Designing an antibody Fv against a Braconidae IPT/TIG domain

The target, an IPT/TIG domain-containing protein from Braconidae: MTACEIGIYPALPLQTPCIKAISPSEGWTSGGSTVIIIGEHFFDGLQVVFGSMLVWSELITDHAIKVQTPPRQAPGVVEVTLSYKSKQFCKGSPGRFVYVCK

The starting antibody Fv: VH: QVQLVQSGAEVKKPGASVKVSCKASGYKSKSFESSWVRQAPGQGIEWMGWINTALGENNYAQKVQGRVTMTTDRSTSTAYMDLRSLRSDDTAVYYCARPGSGSYTRSGNWGYILVWGQGTTVTVSS VL: DVVMTQSPLSLPVTLGQPASISCRSSQSLVEINGHTFLNWFQQRPGQSPRRLIYKVSSLYSGVPDRFSGSGSGTDFTLKISRVEAEDVGFYYCMQILLDSWTFGGGTKVEIK

Structure prediction before any mutation:
Amino acid sequence: MTACEIGIYPALPLQTPCIKAISPSEGWTSGGSTVIIIGEHFFDGLQVVFGSMLVWSELITDHAIKVQTPPRQAPGVVEVTLSYKSKQFCKGSPGRFVYVCK
Amino acid sequence: QVQLVQSGAEVKKPGASVKVSCKASGYKSKSFESSWVRQAPGQGIEWMGWINTALGENNYAQKVQGRVTMTTDRSTSTAYMDLRSLRSDDTAVYYCARPGSGSYTRSGNWGYILVWGQGTTVTVSS
Amino acid sequence: DVVMTQSPLSLPVTLGQPASISCRSSQSLVEINGHTFLNWFQQRPGQSPRRLIYKVSSLYSGVPDRFSGSGSGTDFTLKISRVEAEDVGFYYCMQILLDSWTFGGGTKVEIK
Repeated sequence: MTACEIGIYPALPLQTPCIKAISPSEGWTSGGSTVIIIGEHFFDGLQVVFGSMLVWSELITDHAIKVQTPPRQAPGVVEVTLSYKSKQFCKGSPGRFVYVCK
Repeated sequence: QVQLVQSGAEVKKPGASVKVSCKASGYKSKSFESSWVRQAPGQGIEWMGWINTALGENNYAQKVQGRVTMTTDRSTSTAYMDLRSLRSDDTAVYYCARPGSGSYTRSGNWGYILVWGQGTTVTVSS
Repeated sequence: DVVMTQSPLSLPVTLGQPASISCRSSQSLVEINGHTFLNWFQQRPGQSPRRLIYKVSSLYSGVPDRFSGSGSGTDFTLKISRVEAEDVGFYYCMQILLDSWTFGGGTKVEIK
């Protein structure tokens, strides 16, 4: 909740993009894995953030975005969030992605 | 590859209105962001505003607030900018801009990337 | 609102010589993951804007490597290491991640 308050869009009900699921939800710390972000109200120009890193993404539909995972120095869980015009969306829960060592 | 094609040049009298269109090809059906700028002769580029109908949000520059309406038509992939109560200082080339479809490539073109239209000359003279 | 101020307004240069254009914002620009979304674009006479640089220093595909960008906070610079005839035109800085876009006033680069 607190992390969503800096530079955020209001969490209003209509047309706010949100993440419902991430598949797969884990991958190697070396990065470069393809992951599908599943949710609602996606649009071109919507940005995906893994932890604090903007990542390559491609809009597939208004319910699906394909991303490449960034590398990470250590294993652990990161939040996956959406942003637009330097503001973060906070509708629903952030996605979770688990980095594991090979 | 996204391309933006704008409507043709317009000549208007003071007090009239102009509606400039901006049709996208390669556009994803849910991307309805449309941004508009203008450039008066011999002047720099001035932001007019943006609309995102996926969000139901807009933001208009103060100078044109109350005189401008920006809309999109999802079925035709076309954005519109309607400027009313025209004055001689509204004479400019008007450009639309939108995020590119597929612009977030593996080769490092991640982030907010814009595609521009070719421009529409609007001349306001009596 | 953020004000972007460019200098110089006019920059006559000799072919093959370097050029440097300054852009200053009235307040520090927003960062995401250490990246500032300050862009540069070129507009040749009679043409639509052409993107050059995003995120302060990253070149768009197809932009010659004689172009470079640098800066942080409130002060940003576009450099052309060796000006070519095709580089004539206007150059603008802009920020694009805030609610409103803000453009510098432009710098005209011309061959003297």

The site spans target strands and loops, with hydrophobic side chains (Phe43, Leu54, Trp56, Tyr84) among charged ones (Asp44, Asp62, Lys85, Lys87). All structures and binding outcomes here are computed, not measured. Numbering is sequential along each chain, and contact partners without a chain label belong to the target. Each design is built on, and compared with, the best so far, called the working design.

The first design combines heavy-chain G111T with light-chain I32F, I96D and L98E. Light-chain Ile32 rests on Ser86 and Leu98 grazes Lys85 and Ser86; the other two lack steady contacts. The predicted change in binding is an increase, so all four are kept. Light-chain Phe32 lies against Gln88, Asp96 brushes Lys85 and Glu98 brushes Ser86. Added negative charge may suit this lysine-bearing loop, though no mutation is isolated.

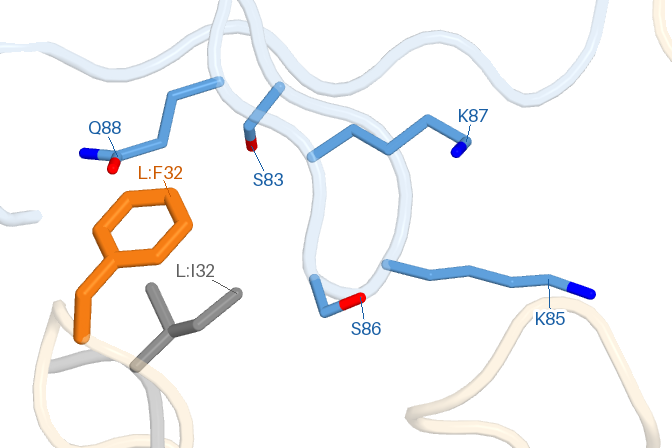
Light-chain I32F near Ser86 and Gln88, with the old side chain gray, the new orange and target residues blue. Throughout, dashed lines are the polar contacts of just the one model drawn; some don't hold up in repeat predictions, and the text doesn't count them.

Heavy-chain G100L and light-chain N33L replace residues that skim Asp44 and Val49, respectively. Introduced into the working design, they produce a predicted gain in binding and are carried forward. Heavy-chain Leu100 leans on Asp44, and light-chain Leu33 meets Val49 and Leu54. Leucine probably suits that greasy patch better than a polar amide.

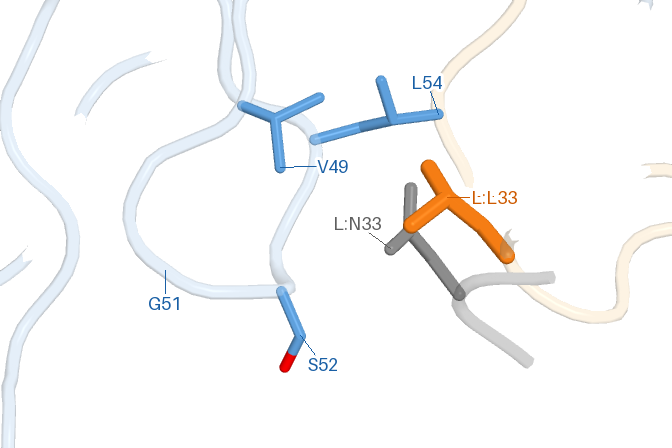
Light-chain N33L with Val49, Ser52 and Leu54.

Next come heavy-chain A54T, G56F and W110M. Ala54 touches Phe43 and hydrogen-bonds through its backbone to Gln15, Gly56 grazes Leu14 and Gln15, and Trp110 covers Leu54 through Trp56. When modeled, the complex is strongly destabilized. Heavy-chain Thr54 and Phe56 find new packing, but backbone bonds to Gln15 disappear and Met110 only brushes Leu54. Extra bulk may displace CDR-H2.

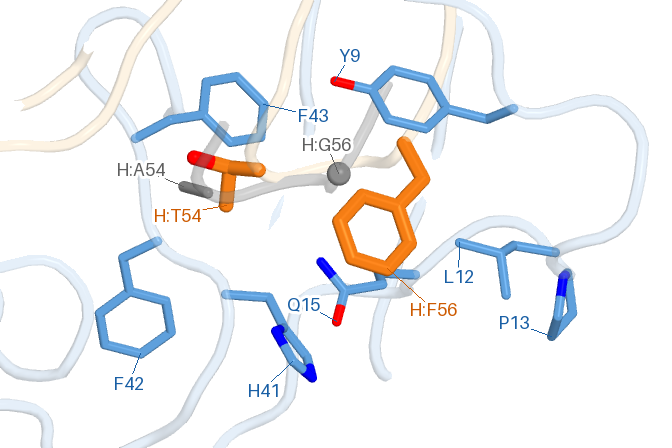
Heavy-chain A54T and G56F near Gln15, His41 and Phe43.

Heavy-chain N109Y and W110Y accompany light-chain F37Y. Asn109 has no steady partner, Trp110 covers Leu54 through Trp56, and Phe37 rests on Lys85. Predicted affinity would seem to end up higher, and this becomes the working design. Heavy-chain Tyr109 settles on Val55, while Tyr110 merely skims Trp56. Light-chain Tyr37 keeps Lys85 and hydrogen-bonds to Gln47, as its added hydroxyl allows. Heavy-chain Gly102 also gains a backbone bond with Ser57. These gains plausibly outweigh the lost tryptophan packing.

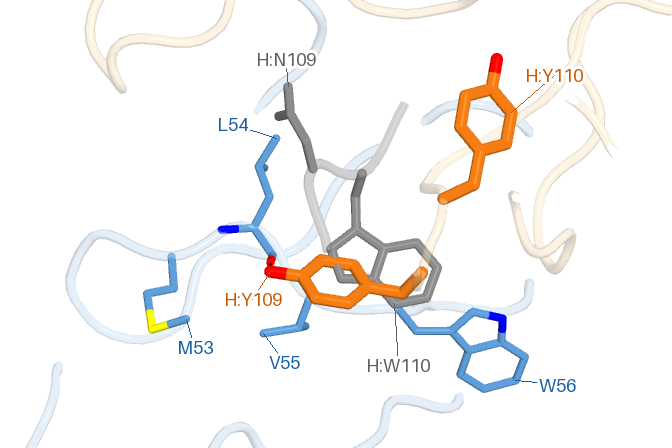
Heavy-chain W110Y and N109Y beside Leu54, Val55 and Trp56.

Heavy-chain G102A and Y109V alter those residues contacting Ser57 and Val55. The computed change in binding is a decrease. Heavy-chain Ala102 loses the backbone bond and Val109 has no steady contact. A methyl may hinder the close approach, and valine may be too short.

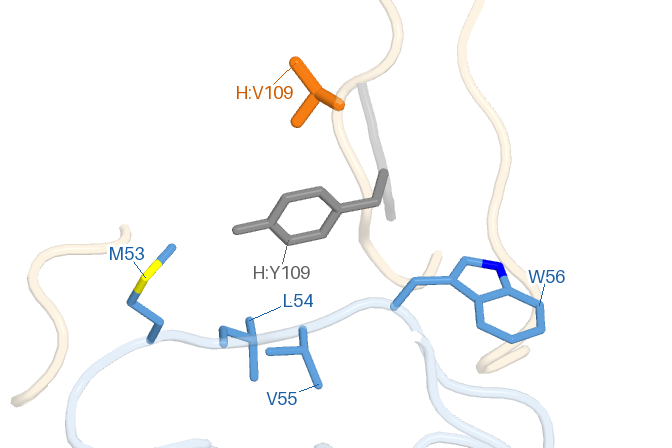
Heavy-chain Y109V near Val55 and Trp56.

Among heavy-chain S29H, Y104W and Y112L, Ser29 grazes Asp44, Leu59 and Asp62, Tyr104 lies on Trp56, and Tyr112 spans Gly45, Gln47 and Tyr84. Together they produce a large predicted loss. Heavy-chain His29 packs against Asp44 and Leu59, and Trp104 retains Trp56, but Leu112 gives up Gln47 and Tyr84. CDR-H1's backbone bonds to Asp62 vanish too, so either loop could be responsible.

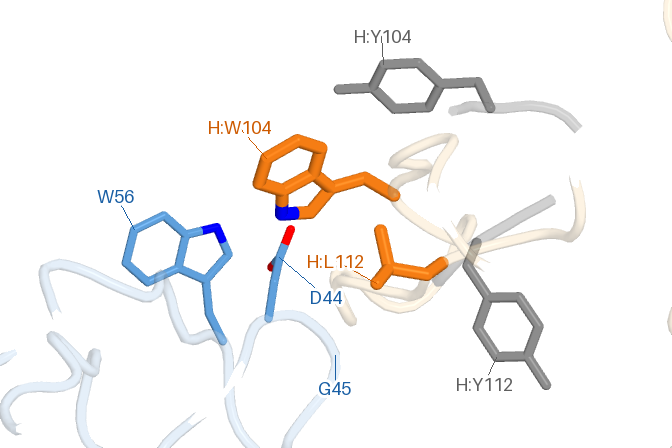
Heavy-chain Y112L and Y104W with Asp44, Gly45 and Trp56.

Heavy-chain N52D joins light-chain F32I and Y37S. Asn52 skims Phe43, Phe32 lies across Ser83, Ser86 and Gln88, and Tyr37 engages Gln47 and Lys85. The modeled complex is severely destabilized. No reliable binding position emerges, so removing two aromatic rings is only a plausible cause.

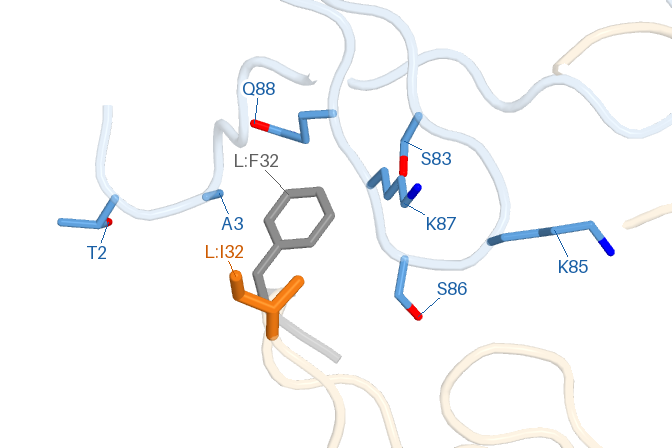
Light-chain F32I near Ser83, Ser86 and Gln88.

Heavy-chain K30R and G102P change residues whose backbones bond to Asp62 and Ser57, respectively. Expected affinity appears much lower. Heavy-chain Arg30 keeps its bond, whereas Pro102 only grazes Ser57 and neighboring Ser101 loses its backbone bond to Asp44. Proline, rigid and lacking an amide hydrogen, is the likelier cause.

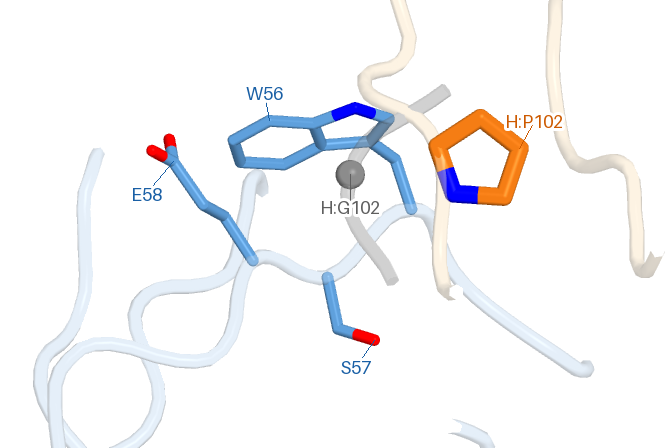
Heavy-chain G102P beside Trp56, Ser57 and Glu58.

Heavy-chain S29F, G56V and P99S come with light-chain H35W. Ser29 lightly meets Asp44, Leu59 and Asp62, Gly56 skims Leu12 through Gln15, Pro99 sits on Asp44 and Gly45, and His35 on Leu54. Predicted binding shows a steep decrease. The Fv shifts, and of the new residues only heavy-chain Val56 holds a contact, with Gln15. Larger side chains evidently need not add packing.

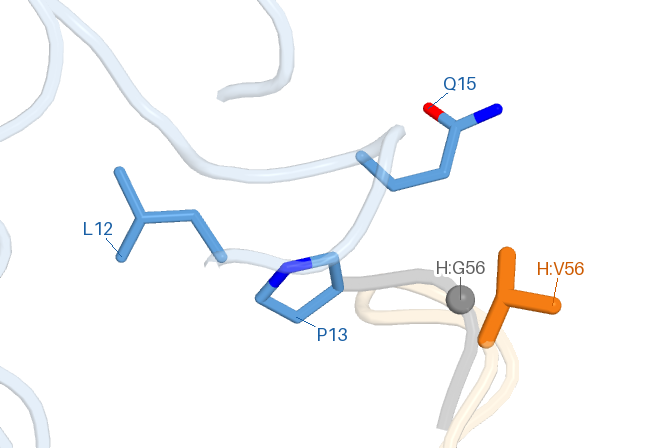
Heavy-chain G56V with Leu12, Pro13 and Gln15.

Heavy-chain S101H replaces a serine hydrogen-bonded to Asp44 and Gly45, and light-chain W101E a tryptophan grazing Lys85. The pair produces a large computed loss in binding. Light-chain Glu101 forms a salt bridge with Lys85, but heavy-chain His101 loses both partners and Gly102 its bond to Ser57. Histidine probably overfills the serine's niche.

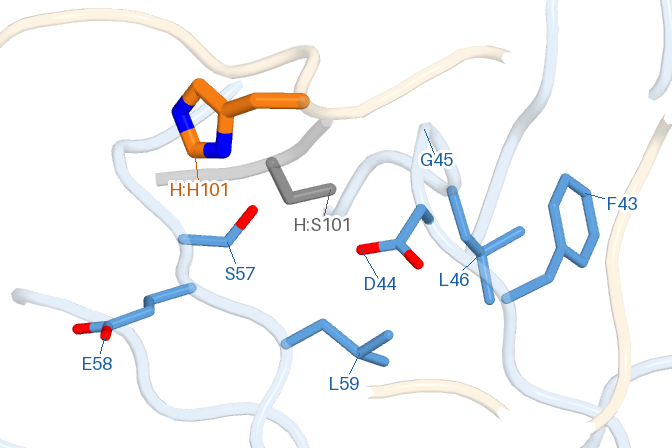
Heavy-chain S101H among Asp44, Gly45 and Ser57.

Heavy-chain N52F, P99E, Y104S and Y109D replace contacts with Phe43 (a light one), Asp44 and Gly45, Trp56, and Val55, respectively. In the model, the complex is greatly destabilized. Heavy-chain Phe52 meets Phe43 and Tyr84, and Glu99 pairs with Lys85, but Ser104 and Asp109 largely abandon the hydrophobic patch. Here too, a new salt bridge seems insufficient compensation.

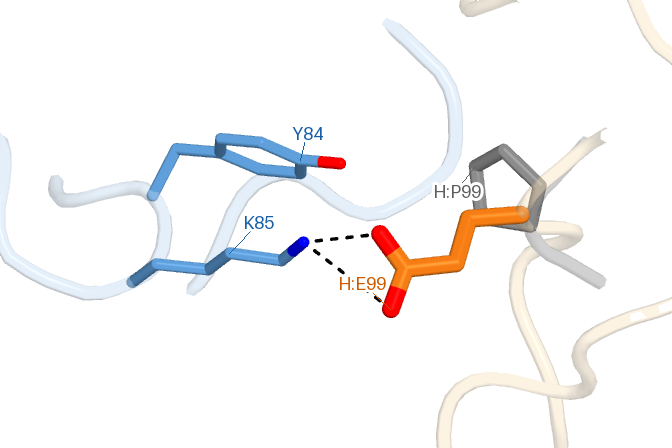
Heavy-chain P99E with Tyr84 and Lys85.

Now take heavy-chain N52G, L55N and Y104H. Asn52 brushes Phe43 and Tyr104 rests on Trp56, while Leu55 nestles against Pro17, Phe43 and Phe89 and bonds backbone to backbone with Gln15. These would seem to leave predicted affinity far lower. Heavy-chain Gly52 grazes Pro13 and Leu14, and Asn55 and His104 have no steady partners. Smaller, more polar side chains probably suit these hydrophobic surfaces poorly.

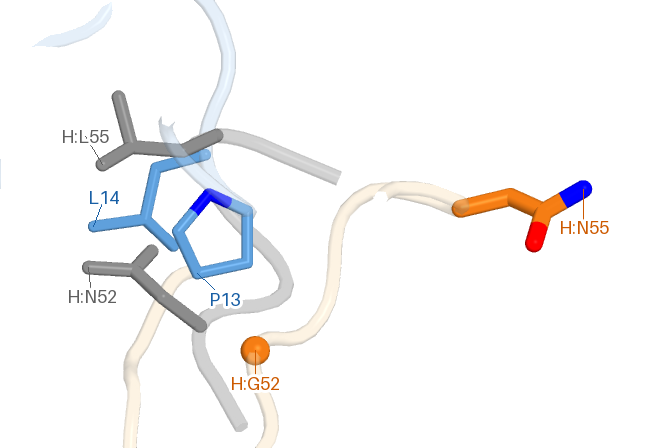
Heavy-chain L55N and N52G near Pro13 and Leu14.

Heavy-chain A54S changes the alanine contacting Gln15 and Phe43, and light-chain L97G removes a side chain resting on Ser86. The computed change is a large decrease in binding. Light-chain Gly97 gains backbone bonds to Ser86. Heavy-chain Ser54 keeps Phe43, but it and Leu55 lose their bonds to Gln15. With such mixed changes, the contacts do not explain the drop's size.

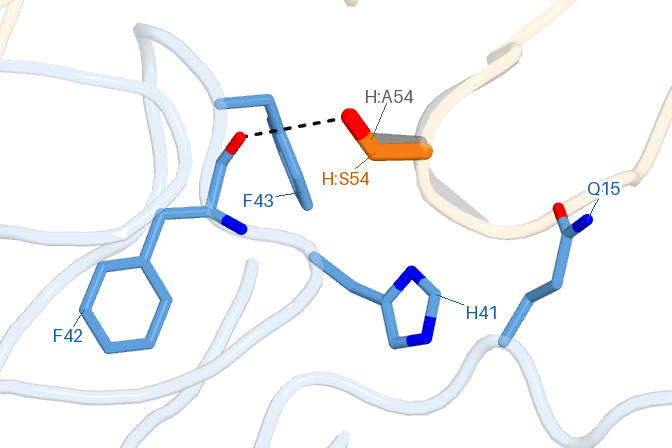
Heavy-chain A54S with Gln15 and Phe43.

Heavy-chain S31G and S101D accompany light-chain F32A and D96G. The serines bond to Asp62 and to Asp44 and Gly45, Phe32 covers Ser83, Ser86 and Gln88, and Asp96 makes a backbone bond to Lys85. Introducing them produces a large predicted loss. The Fv cannot be placed with confidence, perhaps because several anchors change at once.

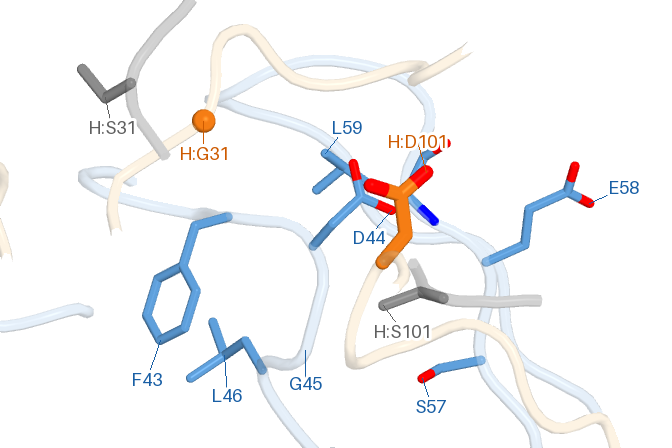
Heavy-chain S101D and S31G, overlaid on the working design's pose, near Asp44 and Gly45.

With heavy-chain L100G, G102R and Y110E, the outgoing Leu100 and Tyr110 skim Asp44 and Trp56, and Gly102 bonds to Ser57. The modeled complex is markedly destabilized. The replacements make only glancing contacts, the Ser57 bond is gone, and heavy-chain Pro99 leaves Asp44 and Gly45, suggesting that CDR-H3 is unseated.

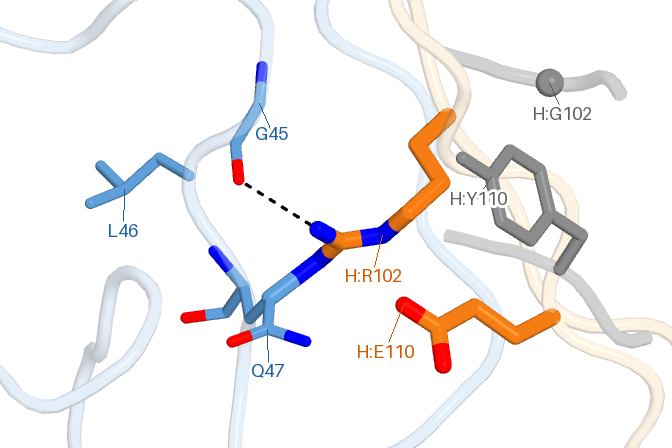
Heavy-chain G102R and Y110E near Gly45, Leu46 and Gln47.

Heavy-chain N52H, G102D and T111P join light-chain F32Y. Asn52 grazes Phe43, Gly102 and Thr111 hydrogen-bond to Ser57 and Gln47, and Phe32 covers Ser83, Ser86 and Gln88. Expected affinity appears far lower. Heavy-chain His52 packs against Phe43 and light-chain Tyr32 retains Ser83 and Gln88, but heavy-chain Asp102 and Pro111 lose their hydrogen bonds, which may matter more.

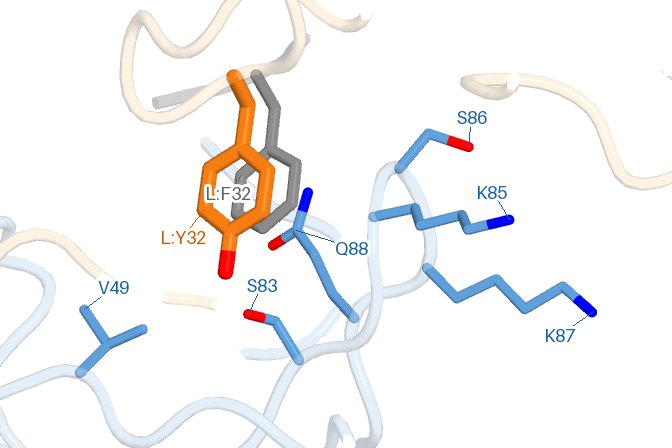
Light-chain F32Y with Ser83, Ser86 and Gln88.

Consider heavy-chain E57R, L100P, S101D and Y109R. Glu57 touches Leu14 and pairs with Lys87, Leu100 skims Asp44, Ser101 bonds to Asp44 and Gly45, and Tyr109 rests on Val55. Predicted binding decreases sharply. The Fv shifts: heavy-chain Arg57 turns to Tyr9 and Pro10, Pro100 and Arg109 lack partners, and Asp101 sits near the like-charged Asp44. Charge repulsion probably contributes.

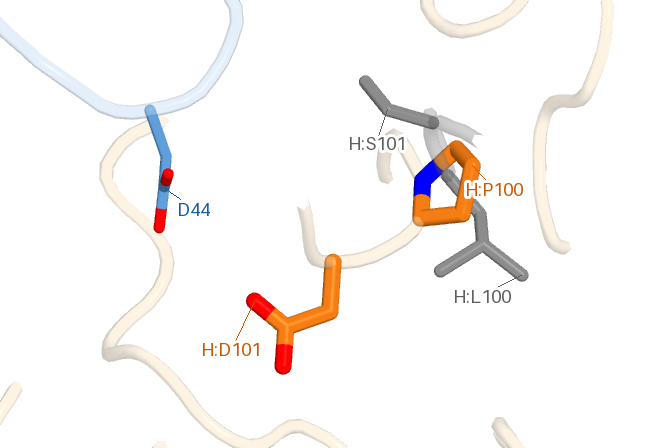
Heavy-chain S101D and L100P beside Asp44.

The best design overall is the fourth, with a confidently modeled interface and far better predicted binding than the start. It carries heavy-chain G100L, N109Y, W110Y and G111T, and light-chain I32F, N33L, F37Y, I96D and L98E.

Its sequence: VH: QVQLVQSGAEVKKPGASVKVSCKASGYKSKSFESSWVRQAPGQGIEWMGWINTALGENNYAQKVQGRVTMTTDRSTSTAYMDLRSLRSDDTAVYYCARPLSGSYTRSGYYTYILVWGQGTTVTVSS VL: DVVMTQSPLSLPVTLGQPASISCRSSQSLVEFLGHTYLNWFQQRPGQSPRRLIYKVSSLYSGVPDRFSGSGSGTDFTLKISRVEAEDVGFYYCMQDLEDSWTFGGGTKVEIK

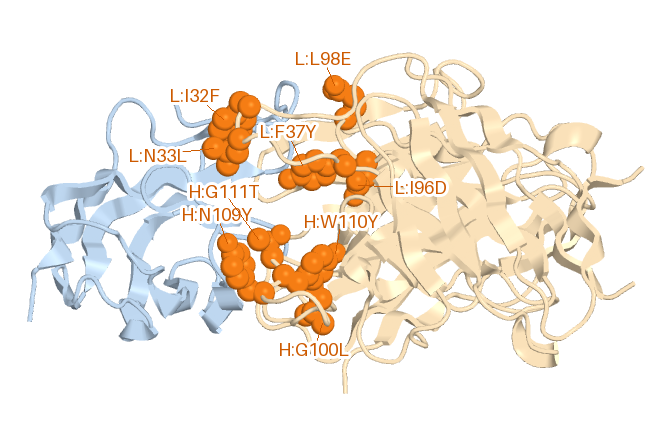
The whole final complex, target pale blue and binder pale orange, with side chains that differ from the start as orange spheres.

Because mutations came in groups, individual preferences remain inferences. The predictions favor small residues where the binder's backbone meets the target: heavy-chain Ala54 by Gln15, Ser101 at Asp44 and Gly45, and Gly102 at Ser57. They favor hydrophobic or aromatic cover from heavy-chain Leu55 on Phe43 and Phe89, Tyr104 on Trp56, Tyr109 on Val55 and Tyr112 on Tyr84, and from light-chain Phe32 on Gln88 and Leu33 on Val49 and Leu54. Hydroxyl-bearing heavy-chain Thr111 and light-chain Tyr37 suit Gln47, while acidic heavy-chain Glu57 and light-chain Asp99 suit Lys87. The predictions disfavor enlarging the small residues, placing an acid beside Asp44, disturbing CDR-H1's backbone bonds to Asp62, and trading established packing or hydrogen bonds for a salt bridge to Lys85.